# Nanobody substitutions against peptidyl-tRNA hydrolase

The target is peptidyl-tRNA hydrolase from Pterygota: MLFFSKPLKLVVVIRVDLKLTKGKTASQAAHAAVSCFKKALDTKESVAMKWFNLGQPKIVLKVDTEDEIMNLRQKAIDSDLVTALIRDAGRTQIASNTVTCLGIGPDYDEKIDAIVKDLKLL

The starting nanobody, numbered sequentially like the target: QVQLQESGGGLVQAGGSLRLSCAASGNTYTIYQMGWYRQAPGKEREFVAGIVFRLTKYADSVKGRFTISRDNAKNTVYLQMNSLKPEDTAVYYCAAYSIYPSRTYWGQGTQVTVSS

Computed backbone of the complex, before any changes:
Amino acid sequence: MLFFSKPLKLVVVIRVDLKLTKGKTASQAAHAAVSCFKKALDTKESVAMKWFNLGQPKIVLKVDTEDEIMNLRQKAIDSDLVTALIRDAGRTQIASNTVTCLGIGPDYDEKIDAIVKDLKLL
Amino acid sequence: QVQLQESGGGLVQAGGSLRLSCAASGNTYTIYQMGWYRQAPGKEREFVAGIVFRLTKYADSVKGRFTISRDNAKNTVYLQMNSLKPEDTAVYYCAAYSIYPSRTYWGQGTQVTVSS
């Protein structure tokens, strides 16, 4: 830890099994980050604004299944973390409200790492 | 893994200047904070300067004389040291804080010696 007290971050967890295009992956990740920040402003304003003003550090991690997403989401909720579950209606694949990614935070590194530390970077 | 390599140290007369560089390699997109520490013989390692986002911070002993800057395209942080004093003599260490995994990485250090 260099010279600021407690670092903050936001994490997006992407399903790579869906084989989304790069553009779709980026837009879904952006959706998750914006949704997380909006929710954090409502419930954890001081944390949200600190994260925002200190450069909005964020990372994107990957998992292979919807079940992994849903398990991570429940663990995050149980730890009092802001979450955003993102679904894509699919432009050419209707009928599916497919979970594509999960946003977690922004919050302190130690809280988020308790949930995600074993996941790989995208 | 992040690796840090310092350069630019050396011997300089009091009142002179040096510019230290710290190049980061490896998984650098996870680096959030970078900074400089120093350790003189018989003393504990002390903070010199740090940079995060657009913010900088300096130890009181170096304010007005040292300037930290970052070139994100090169993944490099710099320490411009002006008006050097013999008490600035130390091994200077680059440090980087990664947000994933959450940890601090250290360089191997570069010697700065300021003679009278």
């Amino acid at each position: 830890m260099l010279f600021f007290s407690k670092p903050l971050k936001l994490v997006v967890v992407i399903r790579v099994d869906l084989k989304l295009t790069k553009g779709k992956t980026a837009s879904q990740a952006a959706h998750a980050a914006v949704s997380c920040f909006k929710k954090a402003l409502d419930t954890k304003e001081s944390v949200a604004m600190k994260w925002f003003n200190l450069g909005q550090p964020k990372i994107v991690l990957k998992v292979d299944t919807e079940d992994e997403i849903m398990n991570l989401r429940q663990k995050a909720i149980d730890s009092d973390l802001v979450t955003a579950l993102i679904r894509d209606a699919g432009r050419t694949q209707i009928a599916s409200n497919t979970v594509t990614c999960l946003g977690i935070g922004p919050d302190y590194d130690e809280k988020i790492d308790a949930i995600v530390k074993d996941l790989k970077l995208l | 893994q992040v690796q840090l390599q310092e350069s630019g140290g050396g011997l300089v007369q009091a009142g002179g200047s040096l510019r230290l560089s710290c190049a980061a390699s490896g998984n650098t997109y996870t680096i959030y904070q970078m900074g400089w520490y120093r350790q003189a013989p018989g003393k504990e390692r002390e903070f010199v300067a740090g940079i995060v986002f657009r913010l900088t911070k300096y130890a009181d002993s170096v304010k007005g004389r040292f300037t930290i800057s970052r070139d994100n395209a090169k993944n490099t942080v710099y320490l411009q040291m002006n008006s050097l004093k013999p008490e600035d003599t130390a091994v200077y260490y680059c440090a980087a804080y990664s947000i994933y995994p959450s940890r601090t990485y250290w360089g191997q250090g570069t010697q700065v010696t300021v003679s009278s």

All structures and effects of sequence changes described here are computed, not measured.

## 1. What does Q33M+Y97F do to the starting design?

Binder Q33 in CDR1 rests on target L2, while Y97 in CDR3 contacts target L2 and P7 and hydrogen-bonds to D109. The modelled interface deteriorates, so the start remains the incumbent. M33 adds contact with target F3, but F97 lacks the hydroxyl that reached D109. That loss may outweigh the extra packing, though neither substitution is tested alone.

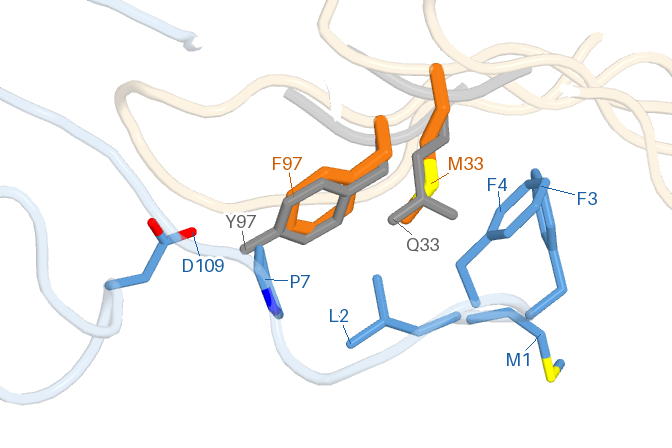
Q33M+Y97F near target L2, F3, P7 and D109, with old side chains gray, new ones orange and target residues blue. The close-ups each come from a single predicted structure, whose polar contacts are dashed; the text goes by what most predictions agree on, which may be fewer bonds.

## 2. How does F53Y fare in CDR2?

Binder F53 lies against target L54 and G55. Adding a hydroxyl is predicted to be harmless but no help, and the incumbent stays. Y53 meets the same residues, suggesting that the ring supplies the contact.

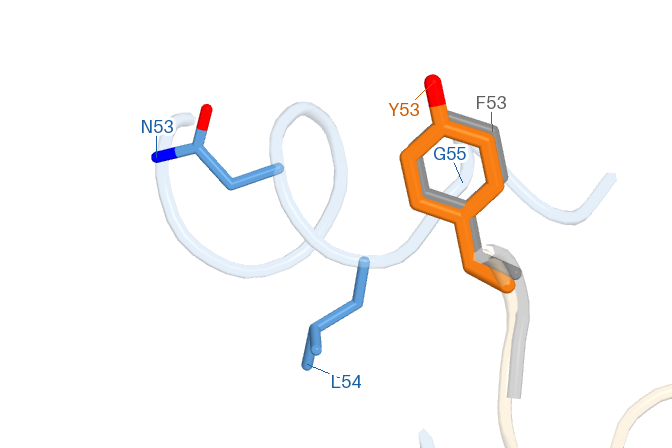
F53Y beside target N53, L54 and G55.

## 3. What follows from Y32F+F53H+Y100D?

Binder Y32 touches target L54 and P57 and hydrogen-bonds to the L54 backbone, while F53 covers L54 and G55. In CDR3, Y100 sits among target I59, L61, V116, K117 and L121, bonding to the backbone of V116, K117 and L119.

The combination is computed to be unfavorable and is dropped. H53 preserves its contacts, but F32 keeps only P57, and D100 only I59 and L121. A short, charged side chain in a largely hydrophobic site is a plausible cause, although the substitutions cannot be separated.

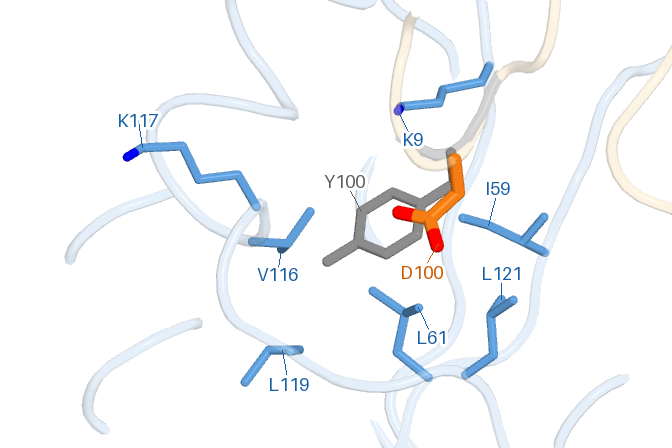
Y100D among target I59, L61, V116, K117, L119 and L121.

## 4. What happens with Y29W+I99R+Y100V?

Binder Y29 in CDR1 leans on target L121. I99 lies along target P57, K58 and I59, its backbone bonded to K9, and Y100 fills the site between I59 and L121.

This variant is a far poorer predicted binder and is discarded. It cannot be placed reliably on the target, so its contacts are unknown. Arginine near the target's lysines could be repelled, and valine has neither tyrosine's reach nor its hydroxyl, but these are conjectures.

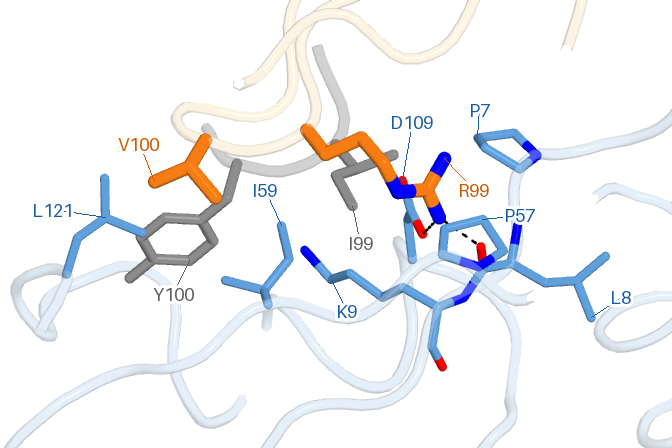
I99R+Y100V with target K9, P57, I59 and L121.

## 5. What is the effect of Y32S+M34S in CDR1?

Binder Y32 contacts target L54 and P57, while M34 only grazes L2 and F3. The modelled interface improves, and this pair enters the incumbent. S32 keeps P57 but gives up the hydrogen bond to L54, and S34 just brushes F3. Binder V52 now reaches target L54, so less bulk may let CDR2 settle closer. Neither serine can be credited alone.

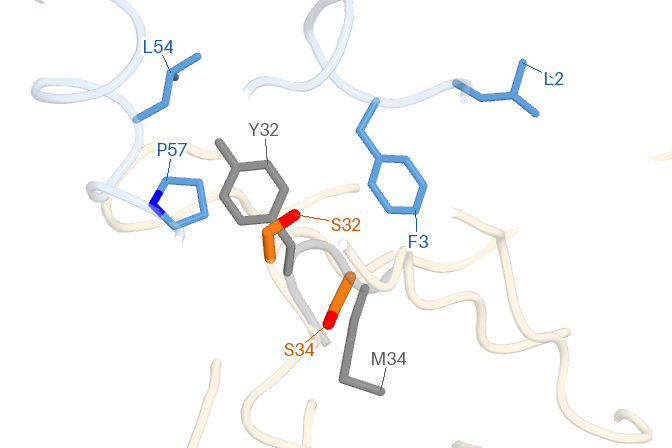
Y32S+M34S near target L2, F3, L54 and P57.

## 6. How does F53Y behave alongside the new serines?

Binder F53 still rests on target L54 and G55. The substitution makes no appreciable difference by the score and is not kept. Y53 reproduces both contacts, its hydroxyl again apparently finding no partner.

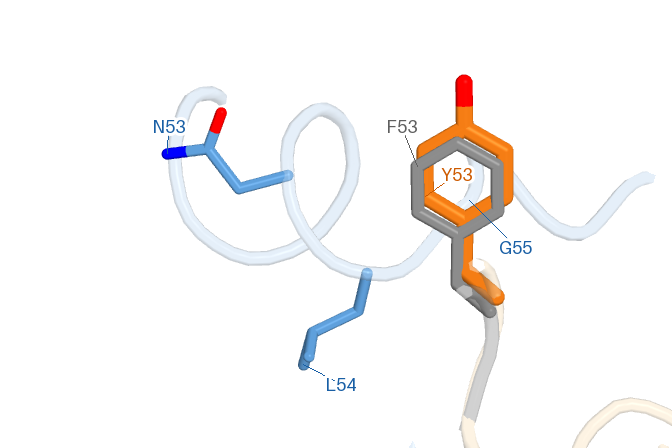
F53Y with target N53, L54 and G55.

## 7. What comes of S34R?

Binder S34 has only a glancing contact with target F3. The change is computed to be neutral, leaving the incumbent in place. R34 is just as marginal a contact, and binder S32 slips off target P57. Tolerance of such different side chains suggests that position 34 does little directly at the interface.

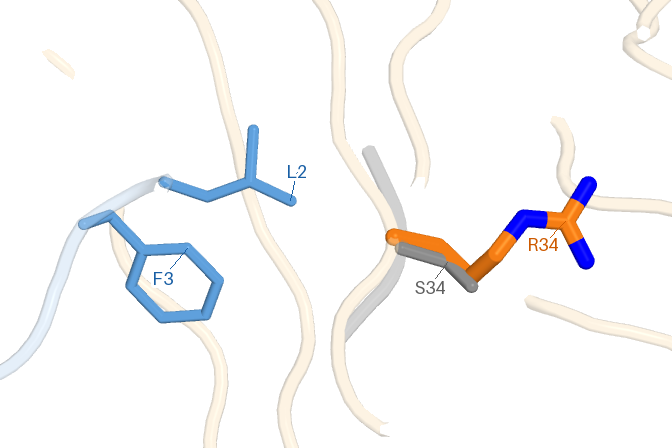
S34R near target L2 and F3.

## 8. What does P101K do in CDR3?

Binder P101 has no consistent contact with the target. Lysine is predicted to be helpful and is carried forward. K101 lies against target K117, and binder T30 meets target I59 and L121. Binder Y100 gains target K120 while losing its bonds to the V116 and K117 backbone.

Two lysines offer no charge attraction, so the benefit may come from packing between their hydrocarbon stems, or from freeing the loop of proline's constraint.

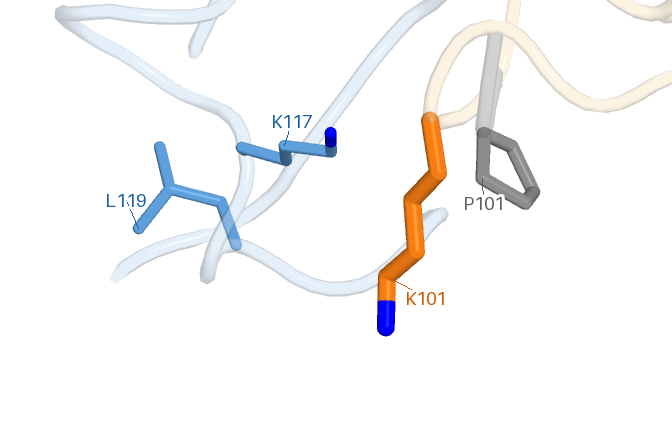
P101K beside target K117 and L119.

## 9. How does S32V compare with the incumbent?

Binder S32 sits lightly against target P57. Valine is inferior by the score, so serine stays. V32 packs more firmly on P57, but binder Q33 loses a hydrogen bond to the target F3 backbone. A branched side chain may nudge its neighbor out of position, costing more than the added contact returns.

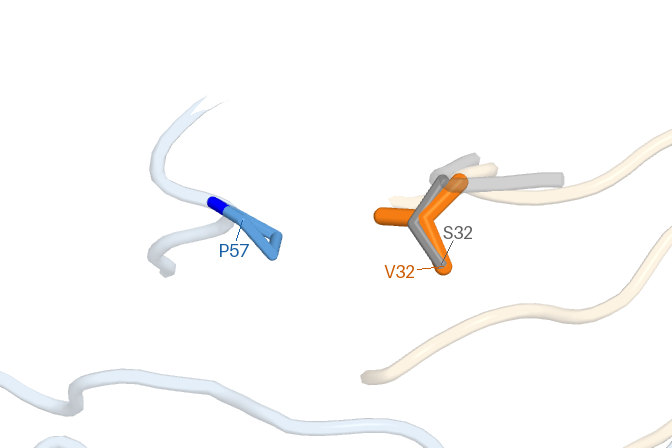
S32V next to target P57.

## 10. What about F53H+T56R in CDR2?

Binder F53 covers target L54 and G55, and T56 skims F4. The modelled interface is about as good as before, and the pair is not adopted. H53 holds the same contacts, while R56 has no stable partner. Position 53 seems content with different flat rings, and position 56 appears peripheral.

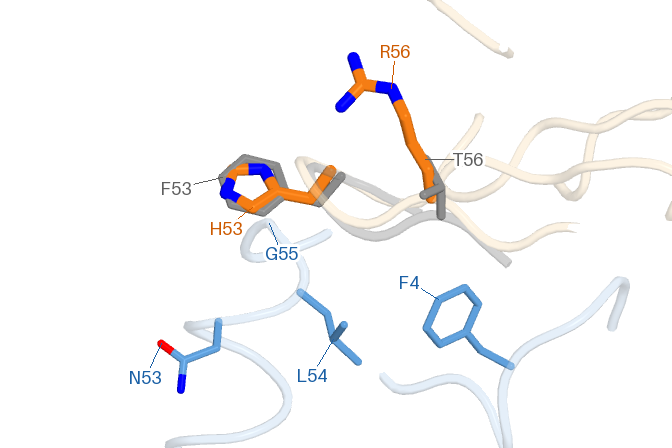
F53H+T56R near target F4, N53, L54 and G55.

## 11. Where does A96T+Y100I lead?

Binder A96 in CDR3 hardly meets target M1. Y100 contacts target I59, L61, K120 and L121 and hydrogen-bonds to the L119 backbone. The pair is computed to be strongly unfavorable and is rejected.

T96 makes no lasting contact, and I100 retains only I59 and L121. Binder N27 and T30 also lose their hold on target L121. Hydrophobicity alone probably cannot replace tyrosine's length and hydroxyl, though A96T may share the blame.

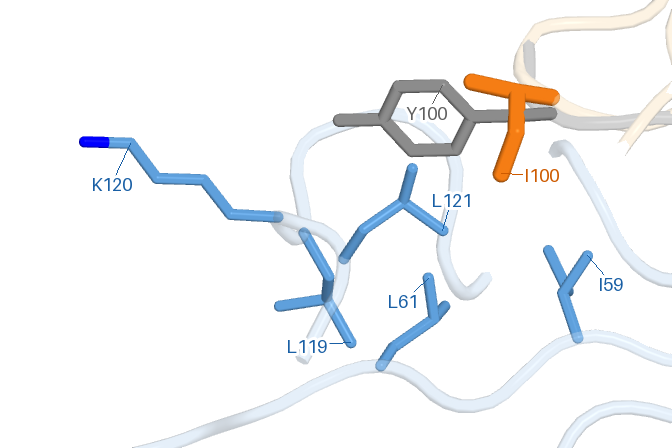
Y100I among target I59, L61, L119, K120 and L121.

## 12. What results from N27P+T56R+I99G?

Binder N27 in CDR1 touches target L121, and T56 skims F4. I99 lies against target K9, P57, K58 and I59, with a backbone hydrogen bond to K9.

The result is a better predicted binder and becomes the incumbent. P27 keeps L121, R56 has no regular contact, and G99 retains only the backbone bond. Binder Y29 leaves target L121 and bonds to the V60 backbone, while A95 meets target L2. Glycine may make room for CDR1 to approach the target's strand, and proline may steady that loop, but their shares are unresolved.

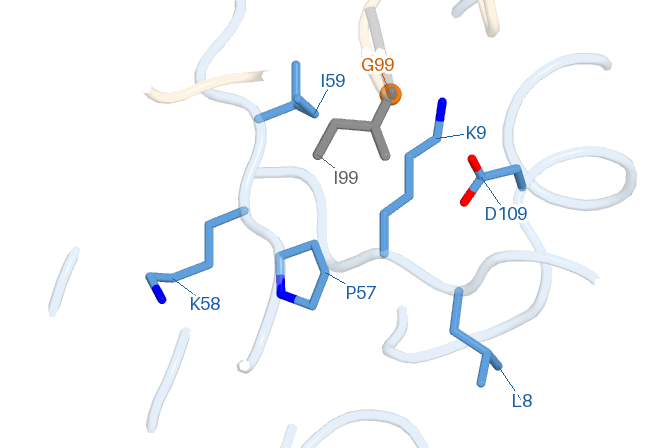
I99G beside target K9, P57, K58 and I59.

## 13. What does G99L change?

Binder G99 holds target K9 through its backbone alone. Leucine is predicted to be harmful, so glycine remains. L99 keeps that bond and packs against target K9, P57, K58 and I59, much as isoleucine did. However, binder Y29 loses its bond to target V60, and S32 leaves P57. This supports the idea that bulk at 99 obstructs CDR1.

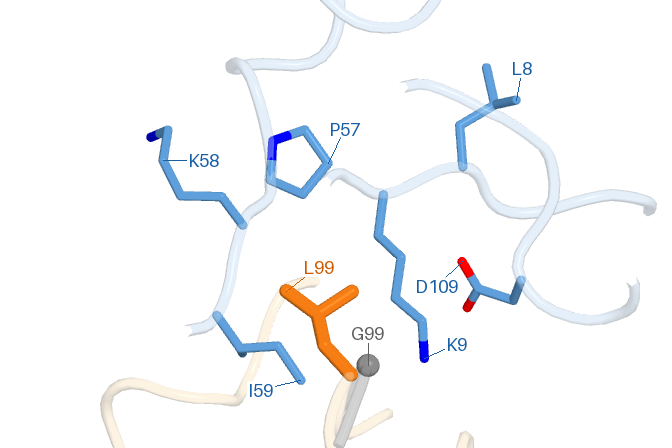
G99L beside target K9, P57, K58 and I59.

## 14. What is the outcome of G50D+A95G?

Binder G50 in CDR2 is at the fringe of target F3, and A95 in CDR3 contacts L2. The modelled interface deteriorates sharply, and the incumbent stands. No dependable binding arrangement emerges. Aspartate may crowd a charge against the target's hydrophobic N-terminus, while glycine removes a contacting methyl group and could loosen the base of CDR3.

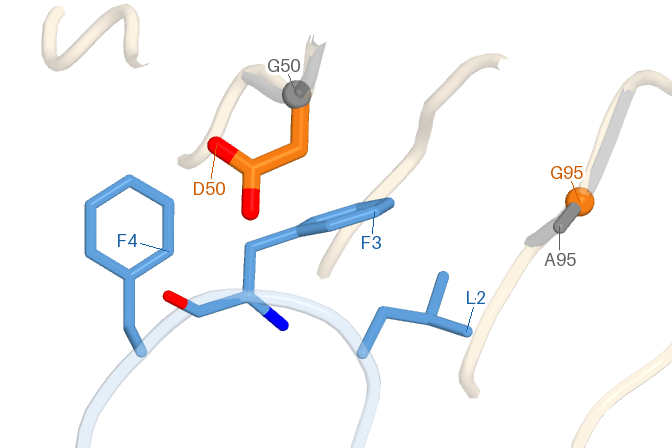
G50D+A95G laid onto the earlier design's pose, near target L2, F3 and F4.

## 15. How does V52M+F53Y perform?

Binder V52 touches target F4 and L54, and F53 touches L54 and G55. The pair is level with the incumbent by the score and is not retained. M52 keeps valine's partners and Y53 adds target N53, but binder Y37 loses its bond to the target L2 backbone. Small gains and losses may cancel.

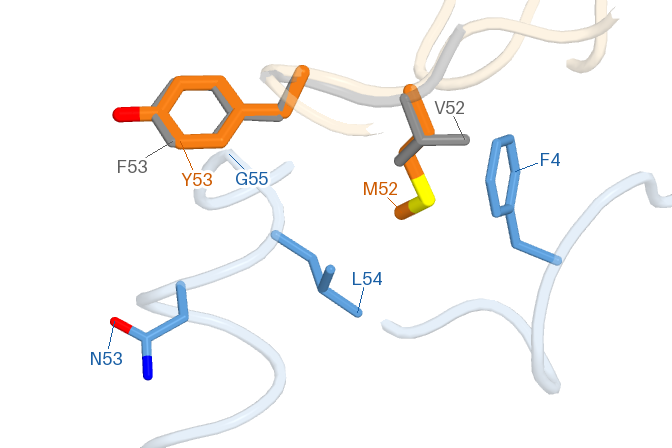
V52M+F53Y near target F4, N53, L54 and G55.

## 16. What does A95V do at the base of CDR3?

Binder A95 rests against target L2. Valine is computed to make little difference, so alanine stays. V95 only brushes target F3. Binder Q33 picks up target L2, while Y37 loses its bond to the L2 backbone. The target's N-terminal loop seems to rearrange without net benefit.

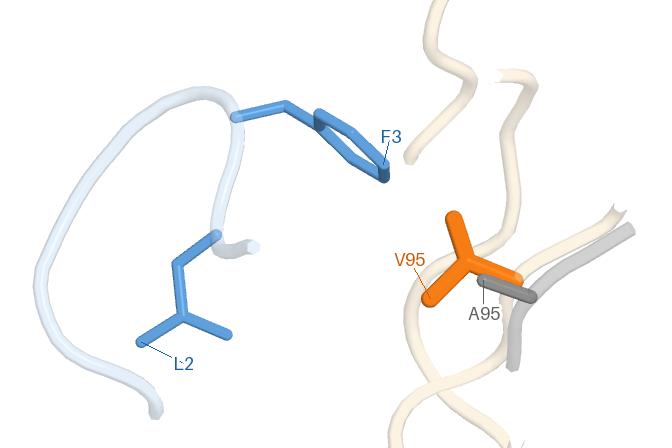
A95V near target L2 and F3.

## What does this target want from a binder?

The best design comes from step 12 and is a far better predicted binder than the start, with a confidently modelled interface. It carries N27P+Y32S+M34S+T56R+I99G+P101K: QVQLQESGGGLVQAGGSLRLSCAASGPTYTISQSGWYRQAPGKEREFVAGIVFRLRKYADSVKGRFTISRDNAKNTVYLQMNSLKPEDTAVYYCAAYSGYKSRTYWGQGTQVTVSS

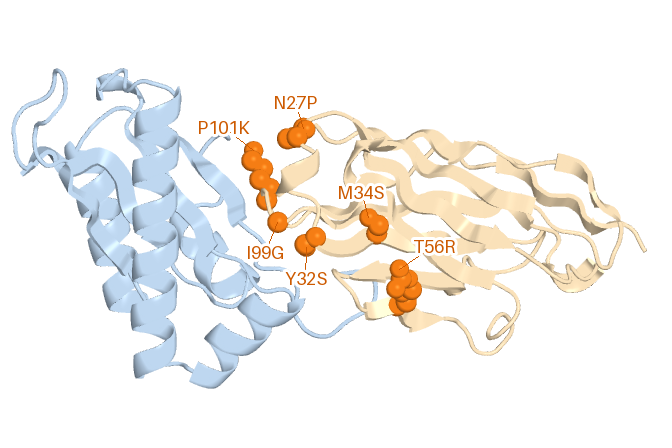
The final complex, with the target pale blue, the binder pale orange and side chains that differ from the start as orange spheres.

The predictions favor tyrosine at binder position 100, packed among target I59, L61, K120 and L121 and bonded to the L119 backbone. Every variant replacing it fares worse, although each carries other substitutions. Lysine is preferred to proline at 101.

They also favor room for CDR1: serine over valine at 32, and glycine over leucine at 99, where the backbone binds target K9. Binder Y29 can then bond to the target V60 backbone, with P27 and T30 against L121.

In the model, the target's hydrophobic L2, F3 and F4 are held by binder Q33, Y37, F47, V52, L55, K57, A95 and Y97, through packing and backbone hydrogen bonds. Binder hydroxyls at Y97 and S102 meet target D109 and D113. Position 53 accepts several aromatic rings over target L54 and G55, while 34 and 56 appear permissive.

The predictions argue against added bulk at 32 or 99 and, less certainly, against shortening Y100, removing the Y97 hydroxyl, or pairing aspartate at 50 with glycine at 95.